# Mutations in a minibinder against GDP-mannose mannosyl hydrolase

The target was GDP-mannose mannosyl hydrolase from Nitrososphaerota.

Target sequence: MIKFVSEKDFEISKRSFPMSCVDLIVLNPQSEFLLVKRAISPYKNKWCLPGGIIHFGEKLEAAVKRISNNELGINTKIIEEIGFFEKVYPGRHDITHCFLVSTKNTNIKLDFQASDAKFFSQIPSQIGSFYIPMLQKAIFLDK

Starting binder sequence: GKEEELARLKAERLRLMKEQVILVGAVHELAEYMAENGDTSEASKSKLASLKEAYAKISAEFSEVTAQIKALQ

Modelled complex:
Amino acid sequence: MIKFVSEKDFEISKRSFPMSCVDLIVLNPQSEFLLVKRAISPYKNKWCLPGGIIHFGEKLEAAVKRISNNELGINTKIIEEIGFFEKVYPGRHDITHCFLVSTKNTNIKLDFQASDAKFFSQIPSQIGSFYIPMLQKAIFLDK
Amino acid sequence: GKEEELARLKAERLRLMKEQVILVGAVHELAEYMAENGDTSEASKSKLASLKEAYAKISAEFSEVTAQIKALQ
């Protein structure tokens, strides 16, 4: 059973346990990658990979589909799992599974968590630093 | 021919992309190190500026090669 927690319970969990996440490298047909400009912390006003928390009982592929649909308004197809990455912030510990995915639909529809979305051919200087090694691994492993 | 030139340009673009991602990582790593440690030395500031300049140059070369590829397609 997939569980969605209250904001209060999420804040307690965030301080108590590592958060399991997914992050998506979304490629358009031109092999450009999608970044979103975050409107909320962490990395407010920085370019970031779209991603989110894995809910209790939610399998990885379901989380990828949910984030694609709910946060980006698109359907995606998983190409490859890039790997897992972790970072400890003040008051937060994230462990994320990064997936390389493709989309035919590039009409992005954002929710309140992001103020902009753009497909990039290069990593912009205003990138959230946590996402750099994910993109590096995808580029260096890509044939 | 045109096919050979496209292959050359695509290889150059991949090389530039790999260099660009290394430089963006180096810029961010140094900037974060300086902020966390209160490092305001002129040596570190000069290194950071040099990395940013190299990053900008590689990014511009990538954009130019990308435009050349588009022009041949």
């Amino acid at each position: 059973m997939i569980k969605f927690v209250s904001e209060k319970d999420f804040e307690i969990s965030k301080r108590s346990f590592p958060m399991s996440c997914v992050d998506l490298i979304v490629l358009n047909p031109q092999s450009e990658f999608l970044l979103v400009k975050r409107a909320i912390s962490p990395y407010k006003n920085k370019w970031c990979l779209p991603g989110g928390i894995i809910h209790f009982g939610e399998k990885l592929e379901a989380a990828v589909k949910r984030i694609s649909n709910n946060e980006l308004g698109i359907n995606t197809k998983i190409i490859e799992e890039i790997g897992f990455f972790e970072k400890v912030y003040p008051g937060r510990h994230d462990i994320t599974h990064c997936f390389l995915v493709s989309t035919k639909n590039t009409n992005i529809k954002l929710d309140f968590q992001a103020s902009d979305a753009k497909f990039f051919s290069q990593i912009p200087s205003q990138i959230g630093s946590f996402y750099i090694p994910m993109l590096q691994k995808a580029i260096f492993l890509d044939k | 021919g045109k096919e050979e030139e496209l292959a050359r340009l695509k290889a150059e673009r991949l090389r530039l992309m790999k260099e660009q991602v290394i430089l963006v990582g180096a810029v961010h790593e140094l900037a974060e190190y300086m902020a966390e440690n209160g490092d305001t030395s002129e040596a570190s500031k000069s290194k950071l500026a040099s990395l940013k300049e190299a990053y900008a140059k590689i990014s511009a070369e990538f954009s130019e090669v990308t435009a050349q590829i588009k022009a041949l397609q």

Every structure and binding outcome here came from computation rather than experiment.

Design 1. V21Y/I22F/V24Y/H28N altered the binder's first helix. In the parent, initially the starting binder, Val21 touched target Ile123 and Gln136, Ile22 met target Phe140, and Val24 met target Ile123. Binder His28 hydrogen-bonded to the target's Ser125 backbone and lay against its Ile127, Ser129 and Ile132. In silico, the mutations greatly lowered predicted affinity. No reliable complex emerged. The added aromatic rings may have crowded the interface, though no mutation could be blamed individually.

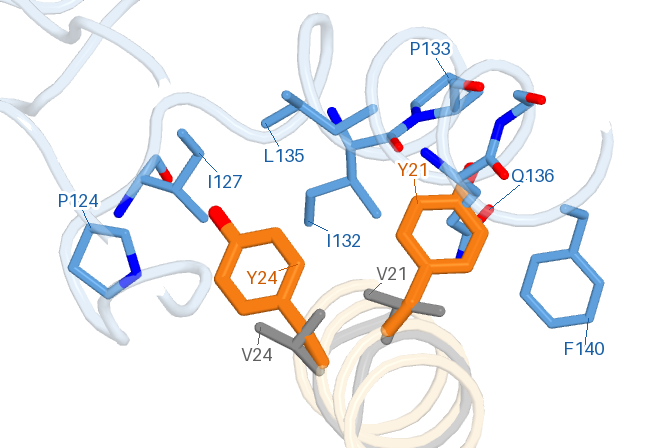
V21Y and V24Y laid onto the parent's pose, with old side chains gray, new ones orange, and target residues, including Ile132 and Gln136, blue. The close-ups each come from a single predicted structure, whose polar contacts are dashed; the text counts only contacts that most of the models share.

Design 2. Logged Q20D/I22R/H28N. Binder Gln20 had hydrogen-bonded to the target's Ile123 backbone, Ile22 had rested on target Phe140, and His28 had bridged the target's Ser125 loop and following helix. Predicted affinity for the target: much worse. The binder could not be placed with confidence, perhaps because charged side chains suited this partly hydrophobic surface poorly.

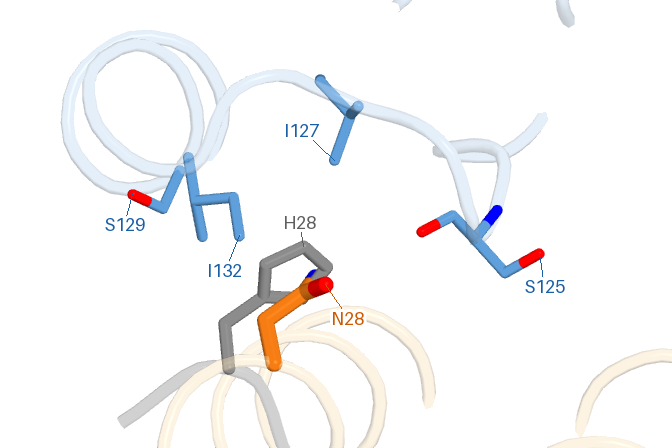
H28N beside target Ser125, Ile127, Ser129 and Ile132.

Design 3. K18I replaced a first-helix lysine that lay against target Phe140. Predicted consequence: binding roughly preserved, and the parent was kept. Binder Ile18 touched the same ring, and His28 gained a hydrogen bond to target Ser129. Isoleucine probably offered Phe140 much the same hydrocarbon surface as the stem of lysine.

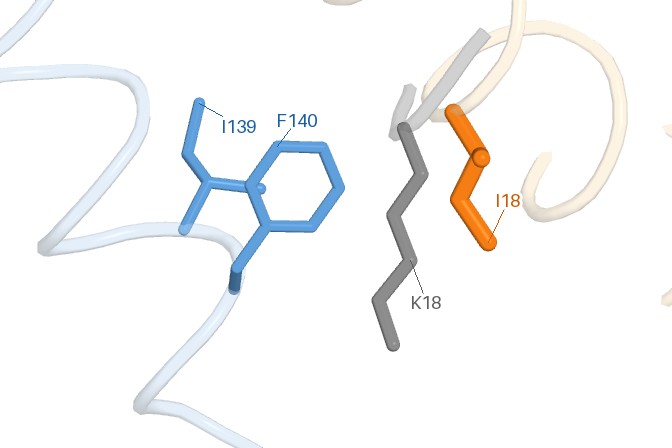
K18I with target Ile139 and Phe140.

Design 4. S59V changed a serine in the binder's second helix whose backbone hydrogen-bonded to target Gln122. In silico, predicted affinity fell sharply. There was no dependable bound structure. Valine has the same backbone groups, so its branched bulk or missing hydroxyl was the likely problem.

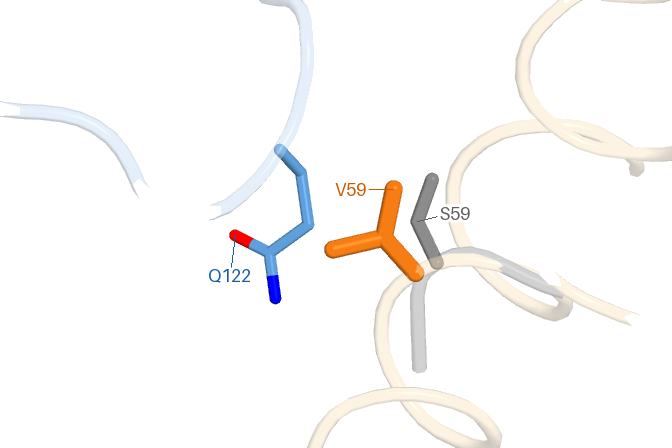
S59V next to target Gln122.

Design 5. Logged Q20Y/I22V/F62M. Binder Gln20 had bonded to the target's Ile123 backbone, Ile22 had contacted target Phe140, and second-helix Phe62 had covered target Ser121 and Gln122. Computed affinity for the target: greatly worsened. The binding mode was left uncertain. A rigid tyrosine may have been unable to replace the glutamine amide, but the other mutations could also have contributed.

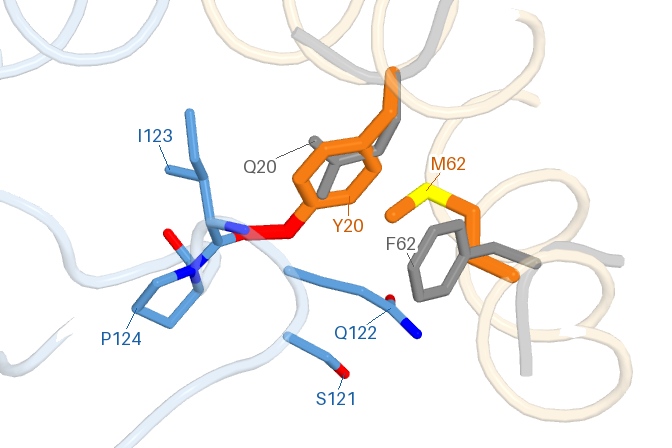
Q20Y and F62M along target Ser121 to Pro124.

Design 6. K18E/Y55L/F62I involved the first and second helices. Binder Lys18 had touched target Phe140, and Phe62 target Ser121 and Gln122. Binder Tyr55 had hydrogen-bonded to the target backbone at Ile123 and Ser125 while resting on the latter. Predicted consequence: greatly strengthened binding, and this design became the parent. Binder Glu18 lay against target Ile139, Phe140 and Lys143, forming a salt bridge with the lysine. Leu55 had no lasting target contact, and Ile62 kept only target Gln122. Elsewhere, binder Gln20 settled against target Ile123, Val21 reached target Ile139 but lost its backbone bond to Gln136, and His28 exchanged packing for a hydrogen bond at target Ser129. Charge pairing or a smaller residue at 62 may have helped, though neither was isolated.

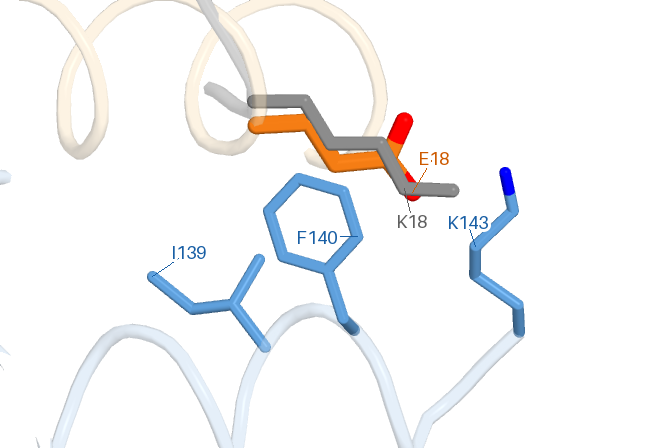
K18E with target Ile139, Phe140 and Lys143.

Design 7. L14H/V24L/H28Y ran along the first helix. Binder Leu14 had grazed target Ile139 and Asp142, Val24 had met target Ile123 and Ile132, and His28 had bonded to target Ser129 and the Ser125 backbone. In silico, expected affinity dropped far below the parent's. Binder His14 and Tyr28 found hydrogen bonds to the target backbone at Ile139 and Ile127, respectively. However, the His28 bonds and the Glu18 salt bridge disappeared, and Leu24 touched only target Ile123, suggesting that the larger side chains had shifted the helix.

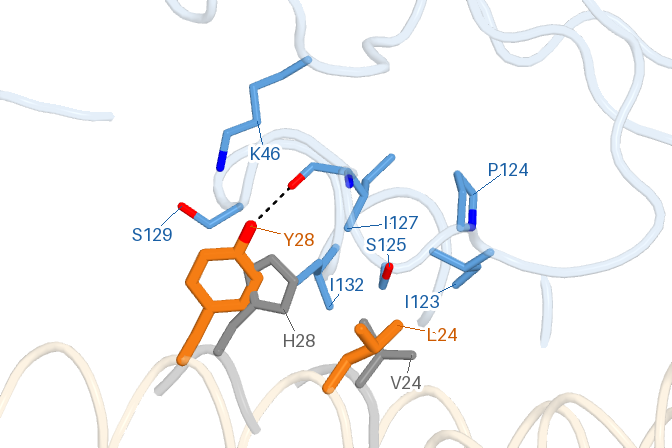
H28Y and V24L near target Ile123, Ser125, Ile127, Ser129 and Ile132.

Design 8. Logged Q20N. Binder Gln20 had hydrogen-bonded to target Gln122 and the Ile123 backbone, and also leaned on Ile123. Modelled affinity for the target: much worse. Asn20 kept the Ile123 contacts but not the Gln122 bond. Binder Val21 also left target Ile139, and His28 lost its bond to target Ser129. In this parent, an amide shorter by one methylene apparently lacked the reach.

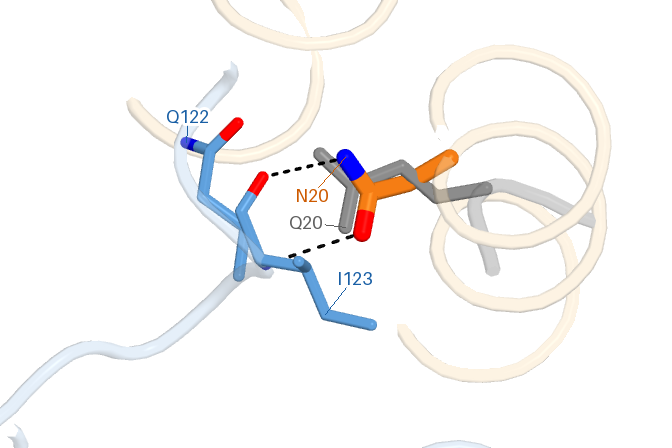
Q20N beside target Gln122 and Ile123.

Design 9. E18Y/V21Y/H28V replaced binder Glu18, the partner of target Lys143; Val21, which sat among target Ile123, Gln136 and Ile139; and His28, bonded to target Ser125 and Ser129. Predicted consequence: severely weakened binding. No trustworthy complex was obtained. Lost polar contacts and crowding at 21 were both plausible causes, and design 1 had also fared poorly while carrying Tyr21.

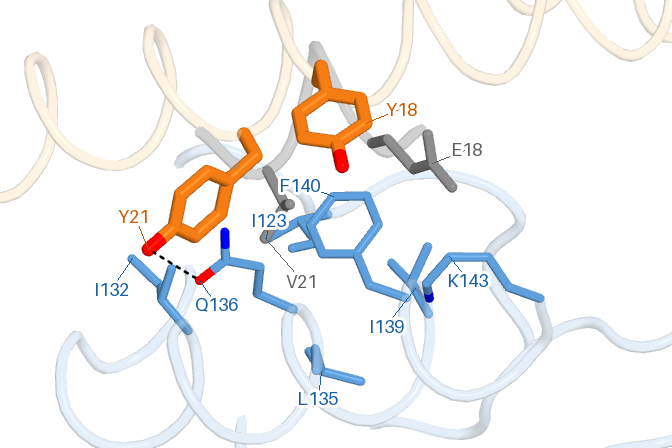
V21Y and E18Y near target Ile123, Gln136, Ile139, Phe140 and Lys143.

Design 10. L14M/M17Q/E32Q/S63N changed binder Leu14, which had brushed target Ile139 and Asp142, and Met17, which had nestled against target Phe33, Ser121 and Ile139. Binder Glu32 and Ser63 had hydrogen-bonded to target Ser129 and Gln122, respectively. In silico, predicted affinity was far lower. Binder Gln17 traded packing for a bond to the target's Ser121 backbone, Gln32 lost steady contact, and His28 let go of target Ser125 and Ile127. Asn63 kept its bond, while Met14 only skimmed target Asp142. The new polar contact at 17 probably could not repay these losses.

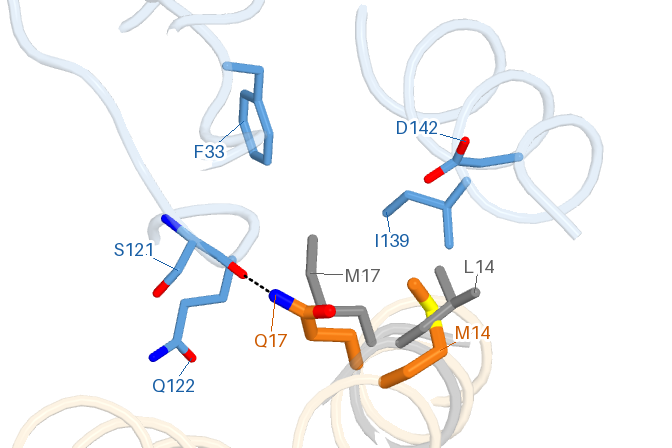
M17Q and L14M with target Phe33, Ser121, Ile139 and Asp142.

Design 11. Logged R13Q/L14R/V21M/H28Y, all in the first helix. Binder Arg13 had bonded to the target's Gln30 backbone, and Leu14 had lightly touched target Ile139 and Asp142. Val21 had faced target Ile123, Gln136 and Ile139, and His28 had bonded to target Ser125 and Ser129. Predicted affinity for the target: greatly worsened. The binder had no clear placement. Larger residues at 21 and 28 may have fitted badly, but there were no reliable contacts to confirm this.

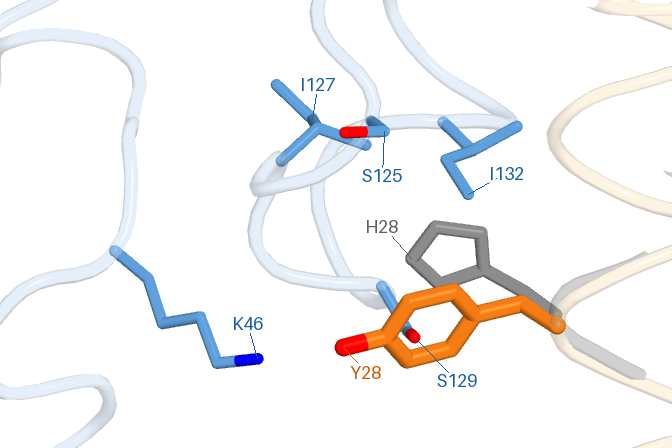
H28Y laid onto the parent's pose near target Ser125, Ile127, Ser129 and Ile132.

Design 12. M17F/H28F/E32R replaced binder Met17, which had contacted target Phe33, Ser121 and Ile139, along with His28 and Glu32, which had both hydrogen-bonded to target Ser129. Computed consequence: much weaker binding. The bound arrangement was unresolved. Phenylalanine lacks histidine's ring nitrogens, and arginine reverses glutamate's charge, so the polar contacts around Ser129 were plausible casualties.

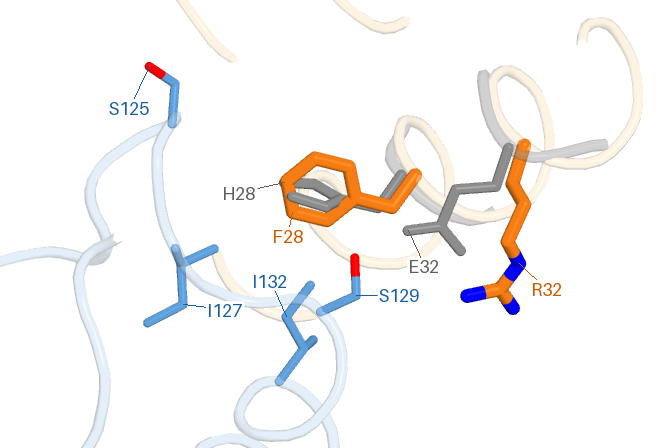
H28F and E32R laid onto the parent's pose beside target Ser125, Ile127, Ser129 and Ile132.

Design 13. R13F exchanged the first-helix arginine that hydrogen-bonded to the target's Gln30 backbone. In silico, it sharply reduced expected affinity. Binder Phe13 merely grazed target Ser121. Despite some new packing elsewhere, binder Met17 left target Ile139, Val21 left target Ile123, and Gln20 lost its bond to target Gln122. The arginine may have acted as a tether that kept the helix seated.

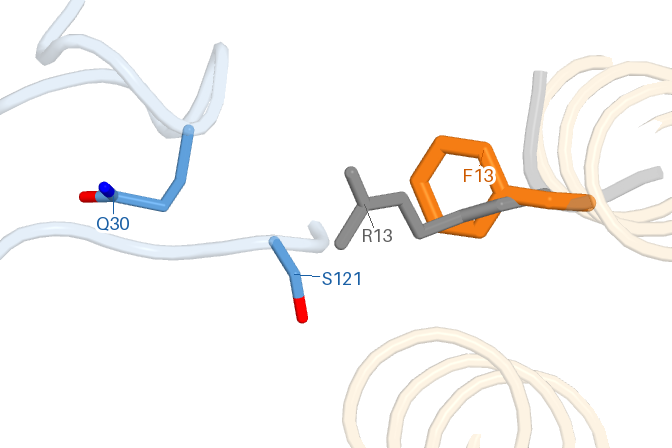
R13F with target Gln30 and Ser121.

Design 14. Logged S59T. In this parent, binder Ser59 had hydrogen-bonded to target Gln122 through both backbone and side chain. Predicted affinity for the target: far worse. No convincing complex resulted. Threonine retained a hydroxyl yet fared like valine in design 4, which suggested that the site did not tolerate branching at the beta carbon.

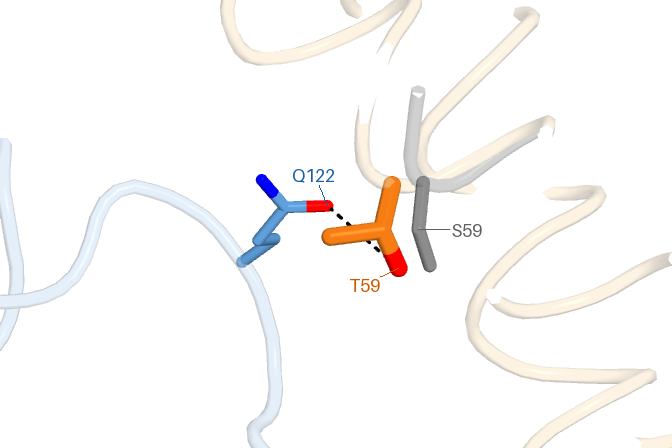
S59T next to target Gln122.

Design 15. E18K/A35E/I62F restored two starting residues and changed binder Ala35, which had no regular target contact. Glu18 had paired with target Lys143 and touched Ile139 and Phe140, while Ile62 had rested on target Gln122. Predicted consequence: greatly weakened binding. Binder Lys18 met only target Phe140, Phe62 regained target Ser121, and Glu35 stayed off the interface. Binder Gln20 and His28 lost their bonds to target Gln122 and Ser129, respectively. Partly undoing design 6 probably explained the drop, although the mutations were not separated.

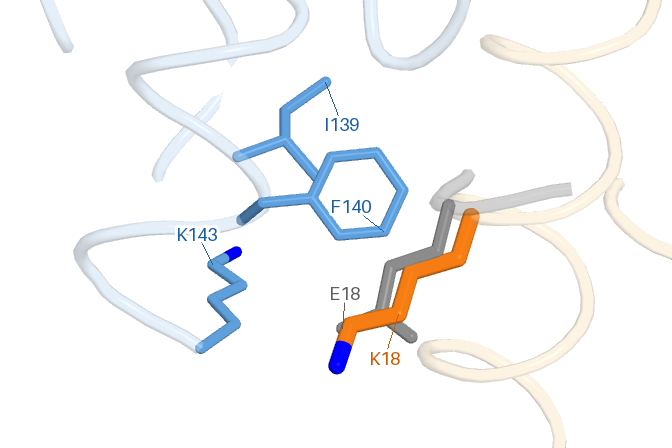
E18K near target Ile139, Phe140 and Lys143.

Design 16. M17D/E18R/Q20N altered one turn of the first helix. Binder Met17 had lain against target Phe33, Ser121 and Ile139, Glu18 had paired with target Lys143, and Gln20 had bonded to target Gln122 and Ile123. In silico, predicted affinity fell steeply. The complex was too uncertain to interpret. Aspartate among hydrophobic residues and arginine near a lysine were both likely liabilities, and Q20N alone had already hurt this parent.

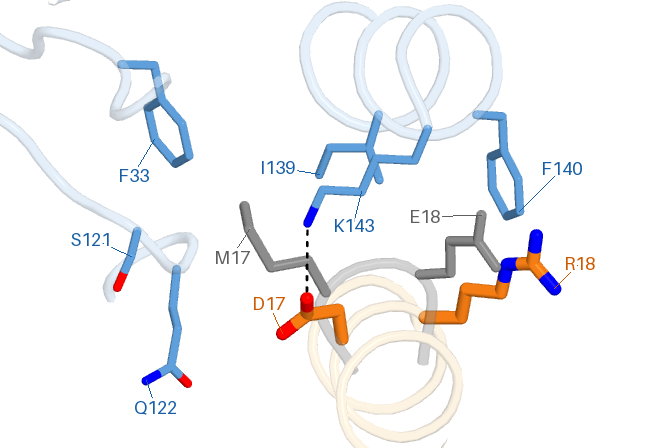
E18R and M17D with target Phe33, Ser121, Ile139, Phe140 and Lys143.

Design 17. Logged Q20L, at the binder glutamine bonded to target Gln122 and the Ile123 backbone. Modelled affinity for the target: much worse. No credible binding mode was found. Leucine is similar in size, but its side chain cannot hydrogen-bond, so it probably left the target's loop backbone without a partner.

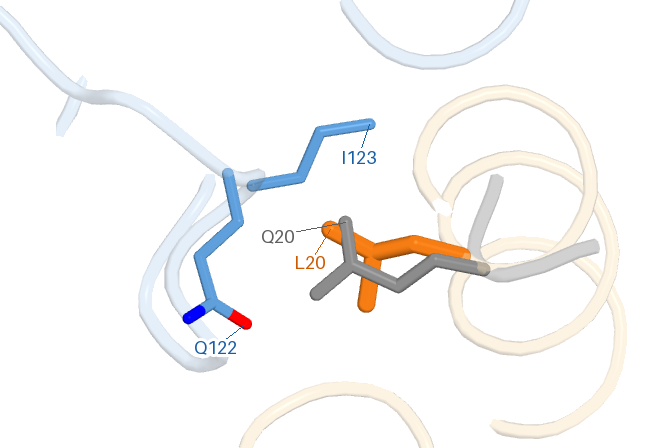
Q20L laid onto the parent's pose beside target Gln122 and Ile123.

Design 18. I62L swapped the second-helix isoleucine lying against target Gln122 for its isomer. Predicted consequence: strengthened binding, and this design became the parent. Binder Leu62 still met Gln122, while Glu18 lost its packing against target Lys143 and Gln20 its bond to target Gln122. The contacts did not explain the gain. Leucine's greater preference for helices may have contributed.

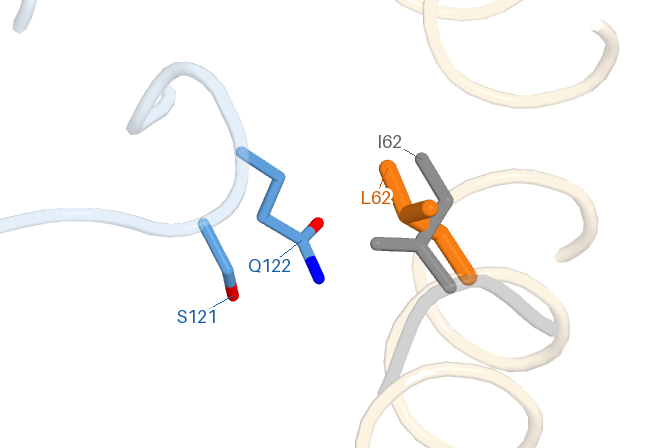
I62L with target Ser121 and Gln122.

Design 19. E18K/Q20N/L55Y/T66V changed binder Glu18, which now lay against target Phe140, and Gln20, which touched target Ile123 and bonded to its backbone. In the second helix, Leu55 had no persistent contact and Thr66 just reached target Ser121. In silico, predicted affinity rose, and the mutations were kept. Binder Lys18 and Asn20 preserved those Phe140 and Ile123 contacts, and Tyr55 restored bonds to the target backbone at Ile123 and Ser125. Val66 settled on target Ser121, and Leu14 on target Asp142. The second-helix contacts may have supplied the gain, though none was tested alone. Asn20 perhaps cost less than in design 8 because this parent's Gln20 already lacked the Gln122 bond.

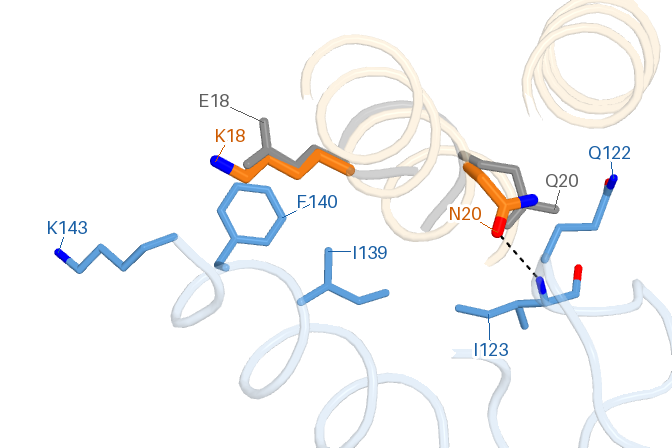
Q20N and E18K near target Gln122, Ile123, Ile139, Phe140 and Lys143.

Design 19 was the best overall, with a confidently modelled interface and far stronger predicted binding than the start. Its net mutations were Q20N/F62L/T66V, since positions 18 and 55 had reverted.

Final binder sequence: GKEEELARLKAERLRLMKENVILVGAVHELAEYMAENGDTSEASKSKLASLKEAYAKISAELSEVVAQIKALQ

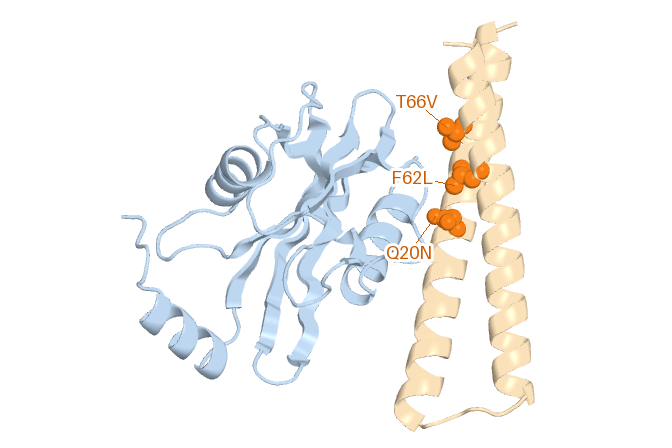
The final complex, with the target pale blue, the binder pale orange, and side chains that differ from the start as orange spheres.

The predictions favored a binder that covered the target's hydrophobic Ile123, Ile132, Ile139 and Phe140 with aliphatic side chains, supplied by Met17, Val21, Ile22 and Val24. Binder position 18 could meet Phe140 with lysine, isoleucine or glutamate, and the best design had no salt bridge there. They also favored hydrogen-bonding partners for the target's Gln122 to Ser129 stretch: an amide at binder position 20, with its length depending on context, plus His28, Glu32, Ser59 and Ser63. Binder Tyr55 added backbone bonds but was not indispensable. Leu62 and Val66 covered target Gln122 and Ser121, and arginine was preferred to phenylalanine at binder position 13.

The clearest changes to avoid, judged by single mutations, were beta-branched residues at binder position 59 and leucine at 20. The predictions also disfavored designs that enlarged Val21 or Val24, replaced His28 or made position 17 polar, although those mutations were only ever tried alongside others.